Editing a minibinder against a GntR family regulator

A phenylalanine at the end of a helix is the landmark of this site on a GntR family transcriptional regulator from an unclassified Microbacterium. The binder is a helical protein of 91 residues. Its structures and outcomes are all computed, and no experiment supports them.

Target sequence: MPALSVRTVSLVDAVAESLRLAIINAEYEPGSPLTEVRVSEDFGVARSTAKAAVERLVAAGFLERSPHRSAQIPLLTEKDVVDLYETRQIIEGAAVRLSAASGKPPSAAEKAETELINAAVRGDRDAVATADVAFHTALVEAAGLSNLADLHAMLMGRAHIAMVQVQRRNPDGAHRSHSEHEKILAAIRDGDADAAAQALSQHLSRAQADFRRGGSD

Starting binder: MKIIINLTRFLADKLERQPGMEKQAEMVRAIADFFAENDVPPEAAVLLLGELSASYKEGELTPEIIEKLAERFERRAGVTGLKERVRRIAQ

A model of the two together, with the target as the first chain:
């Protein structure tokens, strides 16, 4: 057991994590620019530290950047969400088929699902969204295709933002997601690749529909 | 500093909802209050928030750890009072 040691984080790590949380918690307006100057001022850090933190979040999909423009807080349209979820269907469907061939659910996916229900019980909607992302990420990482996992992780940054928006509008959805995730895991345990892919597809189609229903206001 | 204070309060709110973490929630809320009441360097404050968050994610955020992180913050920031304030809550 580590005796009395406290964690040390780098300044860039602290700013990047705080900035990610600020974006998720809507401390910055969706669609607005987020400059290195603004981050430097908001967190009281050097411009080089702010730049490094912003670059990390662009790479992780929590910020969007075009050539010759400041990074921007993502603003996800209905079309963006459709495209995101259809891409997830392709990637995650293939990944769960591979996991079902082994008959062994990824341990990281089971751990994430345990945290999801614990977070739901305590009413921590943001933790539910984080655990949901972790569940799907674990399914893809278990496929062992590192380039696919990297691309999927970028999609999941945007999915995370969308999930937080849905969770805040529809707080009862976590128990439904838990039920759907358990069907995916059960199909993997049964070694049934088609059932696993079908359970995943039904889950993602329902999740996309929840966004559209809340987003049509 | 407004965003740092808001996120520190957000962490306290999350802790308050977890059984057995009520003391830690009160200690973290006192940290947010200290940031709001005092002219502290934002760089030191964001480091403290990052350390609290990292310890929380690892399941290691105990009253003792919060006290040690508060002490580290005082050394970084050149201020006093935070460690004693959170220590009083821990007792």

Binder helices 1 and 3 meet around that residue, target Phe43, while helices 3 and 4 contact the target's N-terminal loop.

The first variant changes Leu47 to Tyr in helix 3 and Arg72 to Glu in helix 4, and predicted affinity decreases. Leu47 lay against target Leu11, and Arg72 hydrogen-bonded to target Thr8 and the Arg7 backbone. The variant cannot be placed reliably, so its contacts are unknown, and the starting design stays.

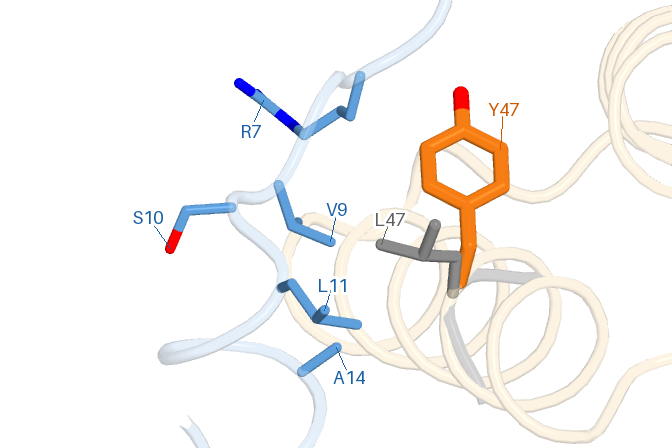
Leu47 to Tyr is overlaid on the earlier pose near target Leu11, with the old side chain gray, the new one orange and target residues blue. The close-ups each come from a single predicted structure, whose polar contacts are dashed; the text goes by what most predictions agree on, which may be fewer bonds.

Glu51 to Ala, in helix 3, is predicted to bind much more tightly. The glutamate pressed against target Val9, whereas alanine only grazes it and Arg7. Removing a bulky charge from beside a hydrophobic group probably explains the gain, which comes despite binder Glu58 losing its salt bridge to target Arg7. This becomes the best design so far.

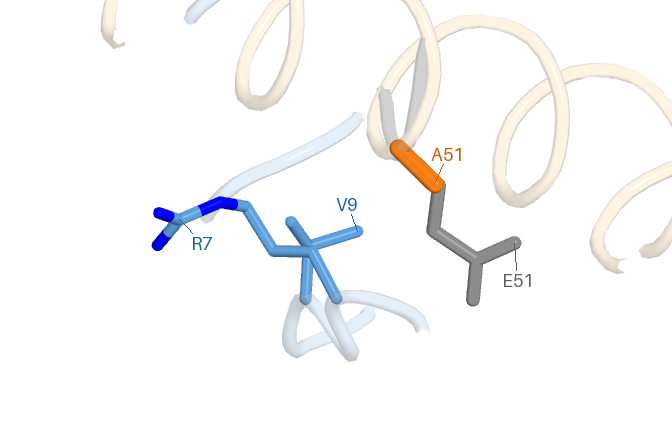
Glu51 to Ala is shown beside target Arg7 and Val9.

Leu49 to Trp with Ala51 to Leu, both in helix 3, scores far below that design. Trp49 reaches target Ser18 and Leu21, and Leu51 meets target Thr8 and Val9, but binder Leu7 loses target Ala22. The added bulk may keep the helices from seating well, and both edits are dropped.

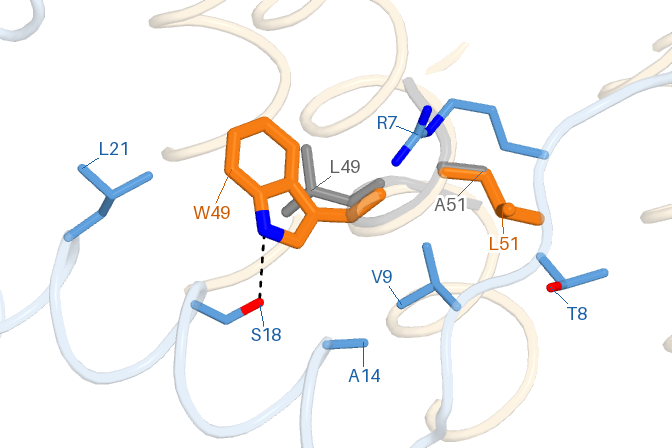
Leu49 to Trp and Ala51 to Leu appear with target Thr8, Val9, Ser18 and Leu21.

Pro42 to Lys and Ser55 to Asn, also in helix 3, are together expected to help. Lys42 keeps proline's contacts with target Phe43 and Gly44 and adds a hydrogen bond to the target's Glu41 backbone. Asn55 bonds to the backbone of target Arg7, which serine hardly reached. Either bond could contribute, and both edits are carried forward.

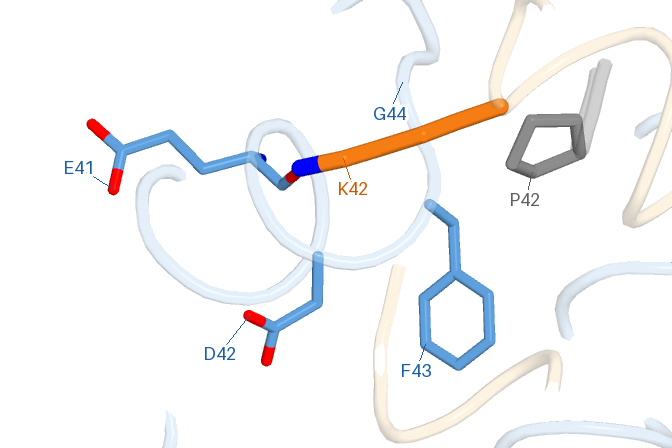
Pro42 to Lys is shown with target Glu41, Phe43 and Gly44.

With Phe10 to Ile in helix 1 and Val46 to Ile in helix 3, predicted affinity decreases. Ile10 keeps target Asn25 but loses Asp126. Val46 sat against target Val15 and Phe43, and isoleucine also reaches Ala14, so its extra carbon may crowd a snug spot.

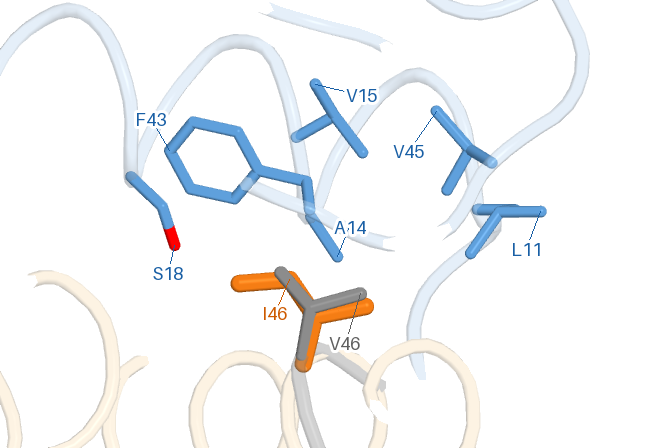
Val46 to Ile appears among target Ala14, Val15 and Phe43.

Arg17 to Thr, in helix 1, leaves predicted affinity about the same and is not kept. Both side chains only skim target Arg122, as suits a position at the rim.

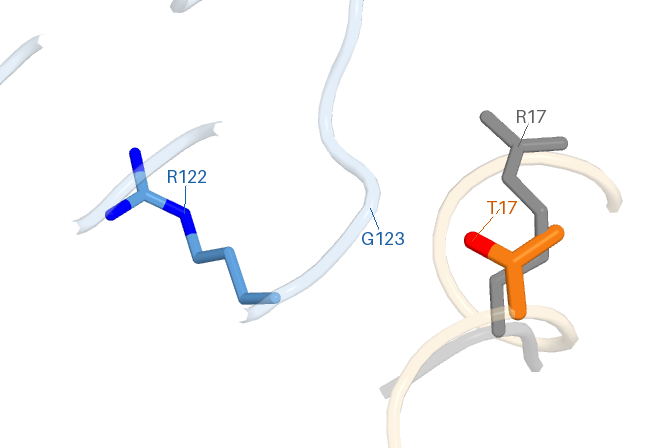
Arg17 to Thr is shown near target Arg122 and Gly123.

Arg17 to Leu with Glu58 to Tyr scores level with the best design so far. Leu17 finds target Glu115, Thr130 and Ala134, suggesting a shifted pose. In helix 3, Tyr58 trades the salt bridge with target Arg7 for a hydrogen bond from its own backbone. Gains and losses may cancel, and neither edit stays.

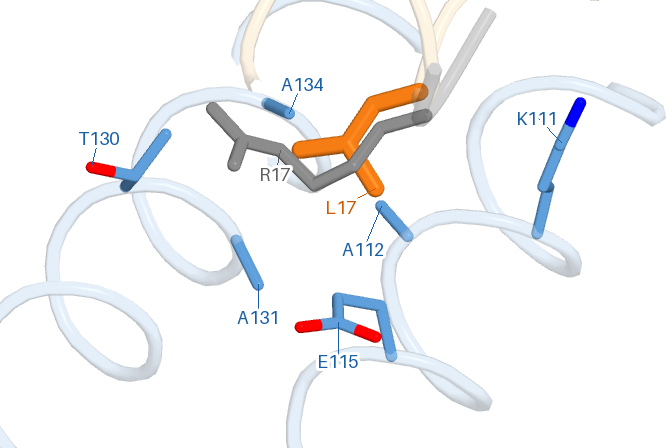
Arg17 to Leu appears with target Glu115, Thr130 and Ala134.

Ile4 to Asn in helix 1 and Lys68 to Arg in helix 4 are computed to be neutral together. Asn4 still touches target Phe43, and Arg68 adds a hydrogen bond to the target's Leu4 backbone without evident benefit. Both are set aside.

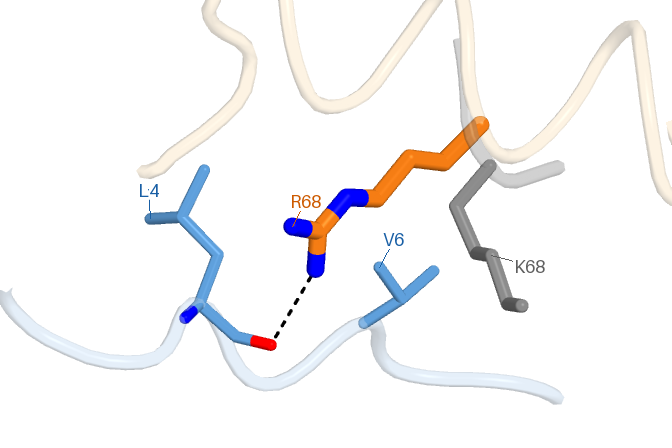
Lys68 to Arg is shown beside target Leu4 and Val6.

Ile4 to Val with Val46 to Ala is predicted to bind much more weakly. Both positions retain target Phe43, but Ala46 loses target Val15, while its backbone bonds to target Ser18. An underfilled hydrophobic patch is a plausible cause.

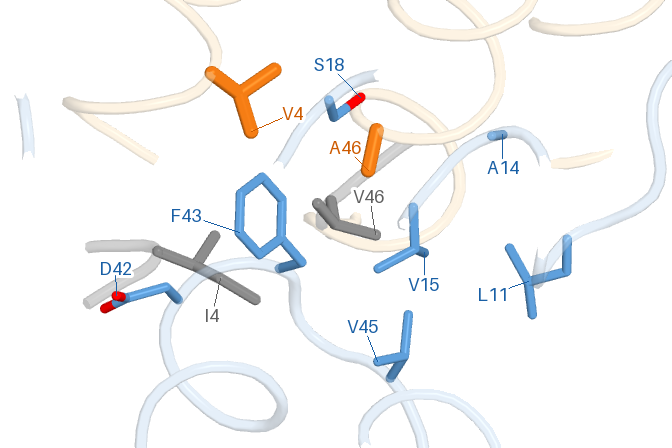
Val46 to Ala and Ile4 to Val appear with target Val15, Ser18 and Phe43.

Pairing Phe10 to Met with Arg17 to Lys makes little predicted difference. Met10 holds target Asn25 but not Asp126, and Lys17 sits near the like charge of target Arg125. This edge seems tolerant, and the design is left unchanged.

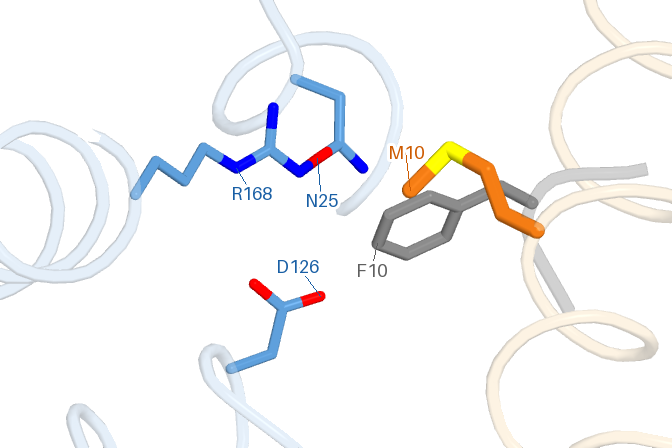
Phe10 to Met is shown near target Asn25 and Asp126.

In helix 4, Ile65 to Val with Lys68 to Glu scores about the same and is not adopted. Both positions still touch target Val6, and Glu68 keeps target Leu4, so these contacts appear indifferent to the charge reversal.

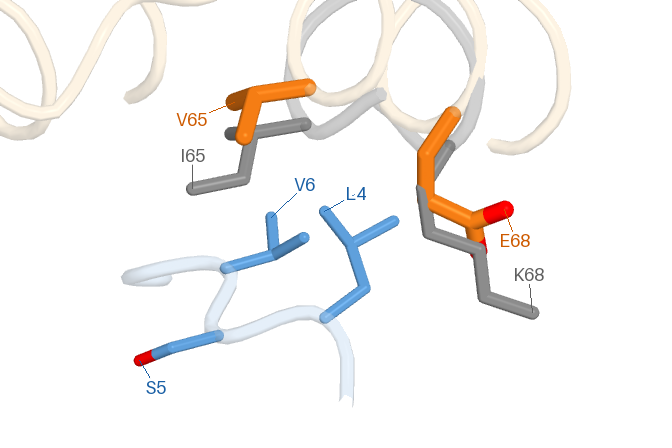
Ile65 to Val and Lys68 to Glu appear beside target Leu4 and Val6.

Phe10 to Pro is computed to be neutral and is not retained. Proline gives up target Asn25 and Asp126 and finds no lasting partner, which suggests the aromatic ring contributes little.

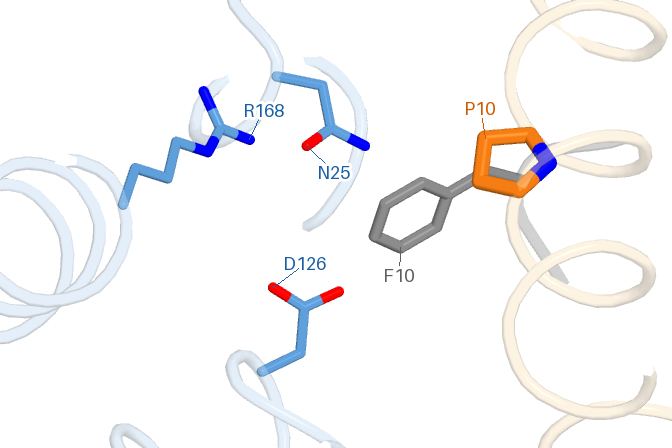
Phe10 to Pro is shown with target Asn25 and Asp126.

Gln18 to Glu, in the loop after helix 1, combined with Val46 to Ala is computed to be strongly unfavorable. Glu18 adds a salt bridge to its existing neighbor, target Arg122, but Ala46 again loses target Val15, and binder Leu7 again leaves target Ser18. The repetition points toward the alanine.

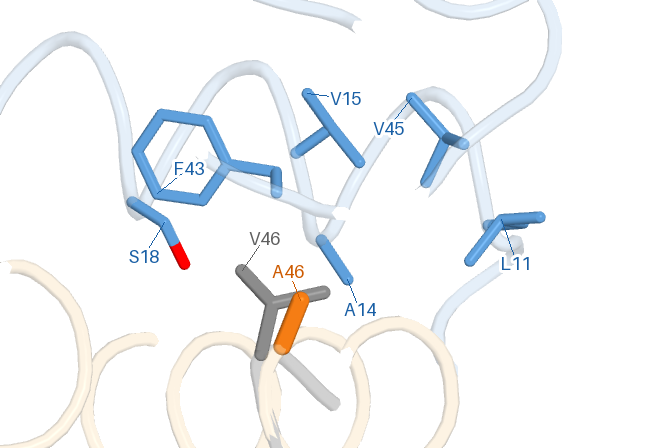
Val46 to Ala appears among target Val15, Ser18 and Phe43.

Lys14 to Arg in helix 1 with Val46 to Leu is expected to hurt. Lys14 only brushed target Asp124 and Asp126, and arginine makes no stable contact. Leu46 adds target Ala14, as isoleucine did, and may likewise be too large.

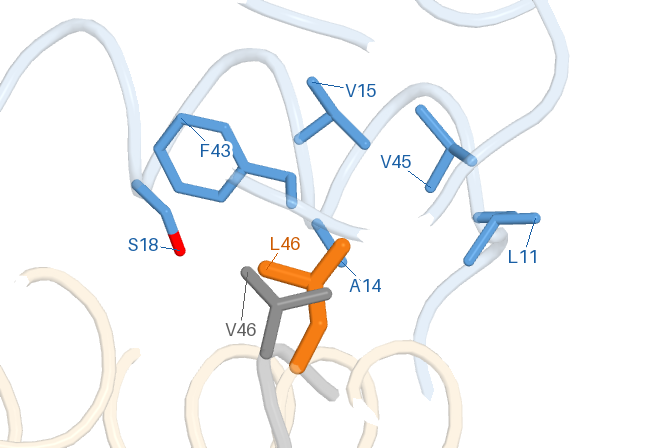
Val46 to Leu is shown with target Ala14, Val15 and Phe43.

Asn6 to Arg in helix 1 with Ala51 to Glu scores below the best design so far. Arg6 replaces a hydrogen bond to target Glu27 with a salt bridge, while Glu51 presses on target Thr8. The glutamate is the likelier cause, since it undoes an edit predicted to help on its own.

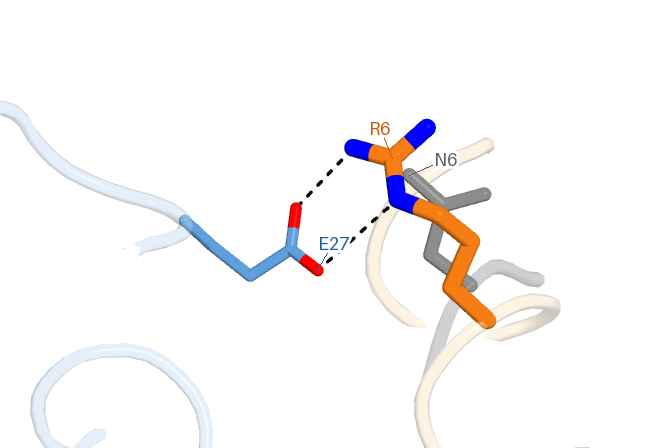
Asn6 to Arg appears beside target Glu27.

With Leu7 to His in helix 1 and Lys68 to Ala, predicted affinity increases. His7 preserves leucine's packing against target Ser18, Leu21 and Ala22 and hydrogen-bonds to target Glu27, which binder Asn6 releases. Ala68 largely withdraws from target Leu4 and Val6. A polar ring plausibly suits this partly polar surface, though the two effects cannot be separated. Both edits are kept.

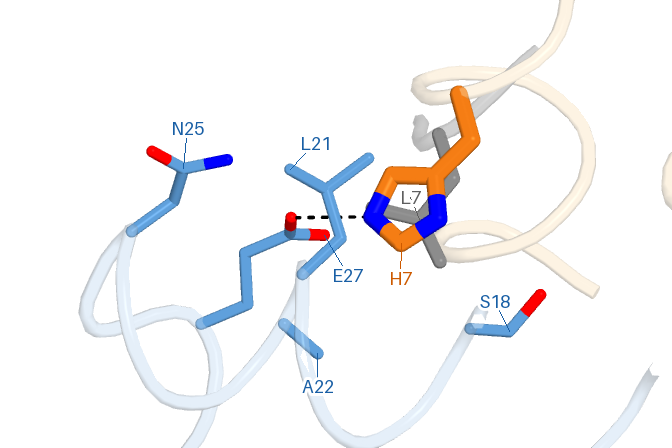
Leu7 to His is shown with target Ser18, Leu21, Ala22 and Glu27.

Glu58 to Lys with Arg72 to Gln leaves predicted affinity essentially unchanged. Lys58 puts a like charge beside target Arg7 in place of a salt bridge, and Gln72 scarcely reaches target Thr8, where arginine rested. The contacts do not explain this tolerance, and neither edit is kept.

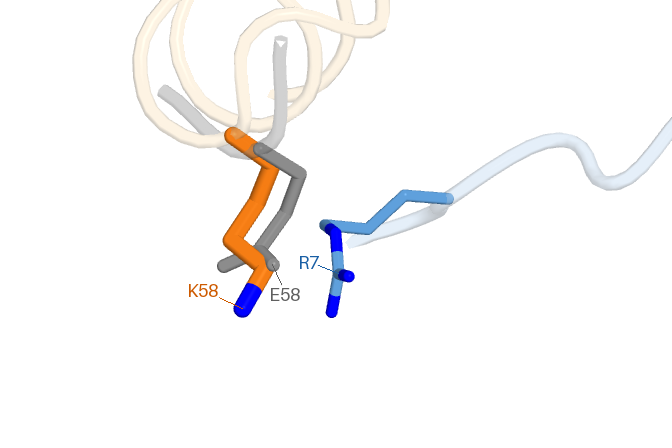
Glu58 to Lys appears beside target Arg7.

The best design overall carries Leu7 to His, Pro42 to Lys, Glu51 to Ala, Ser55 to Asn and Lys68 to Ala. It scores far above the start, with a confidently predicted interface.

Final binder: MKIIINHTRFLADKLERQPGMEKQAEMVRAIADFFAENDVPKEAAVLLLGALSANYKEGELTPEIIEALAERFERRAGVTGLKERVRRIAQ

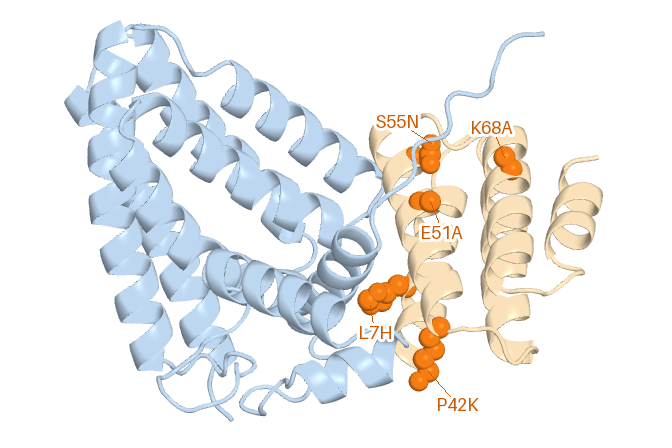
The final complex shows the target in pale blue and the binder in pale orange, with changed side chains as orange spheres.

The predictions favor a hydrophobic center, with binder Ile3, Ile4 and Val46 around target Phe43 and binder Leu47 on target Leu11. Valine looks best at binder position 46: every variant with a larger or smaller residue there scores lower, although each carries a second edit. The clearest preference is for a small side chain at binder position 51, where glutamate and probably leucine are best avoided.

Around that center, the predictions favor designs with hydrogen-bonding side chains: binder His7 to target Glu27, and binder Lys42 and Asn55 to the target backbone, though none is tested alone. Binder positions 10, 17 and 58 appear tolerant, and added salt bridges or extra packing do not by themselves raise predicted affinity.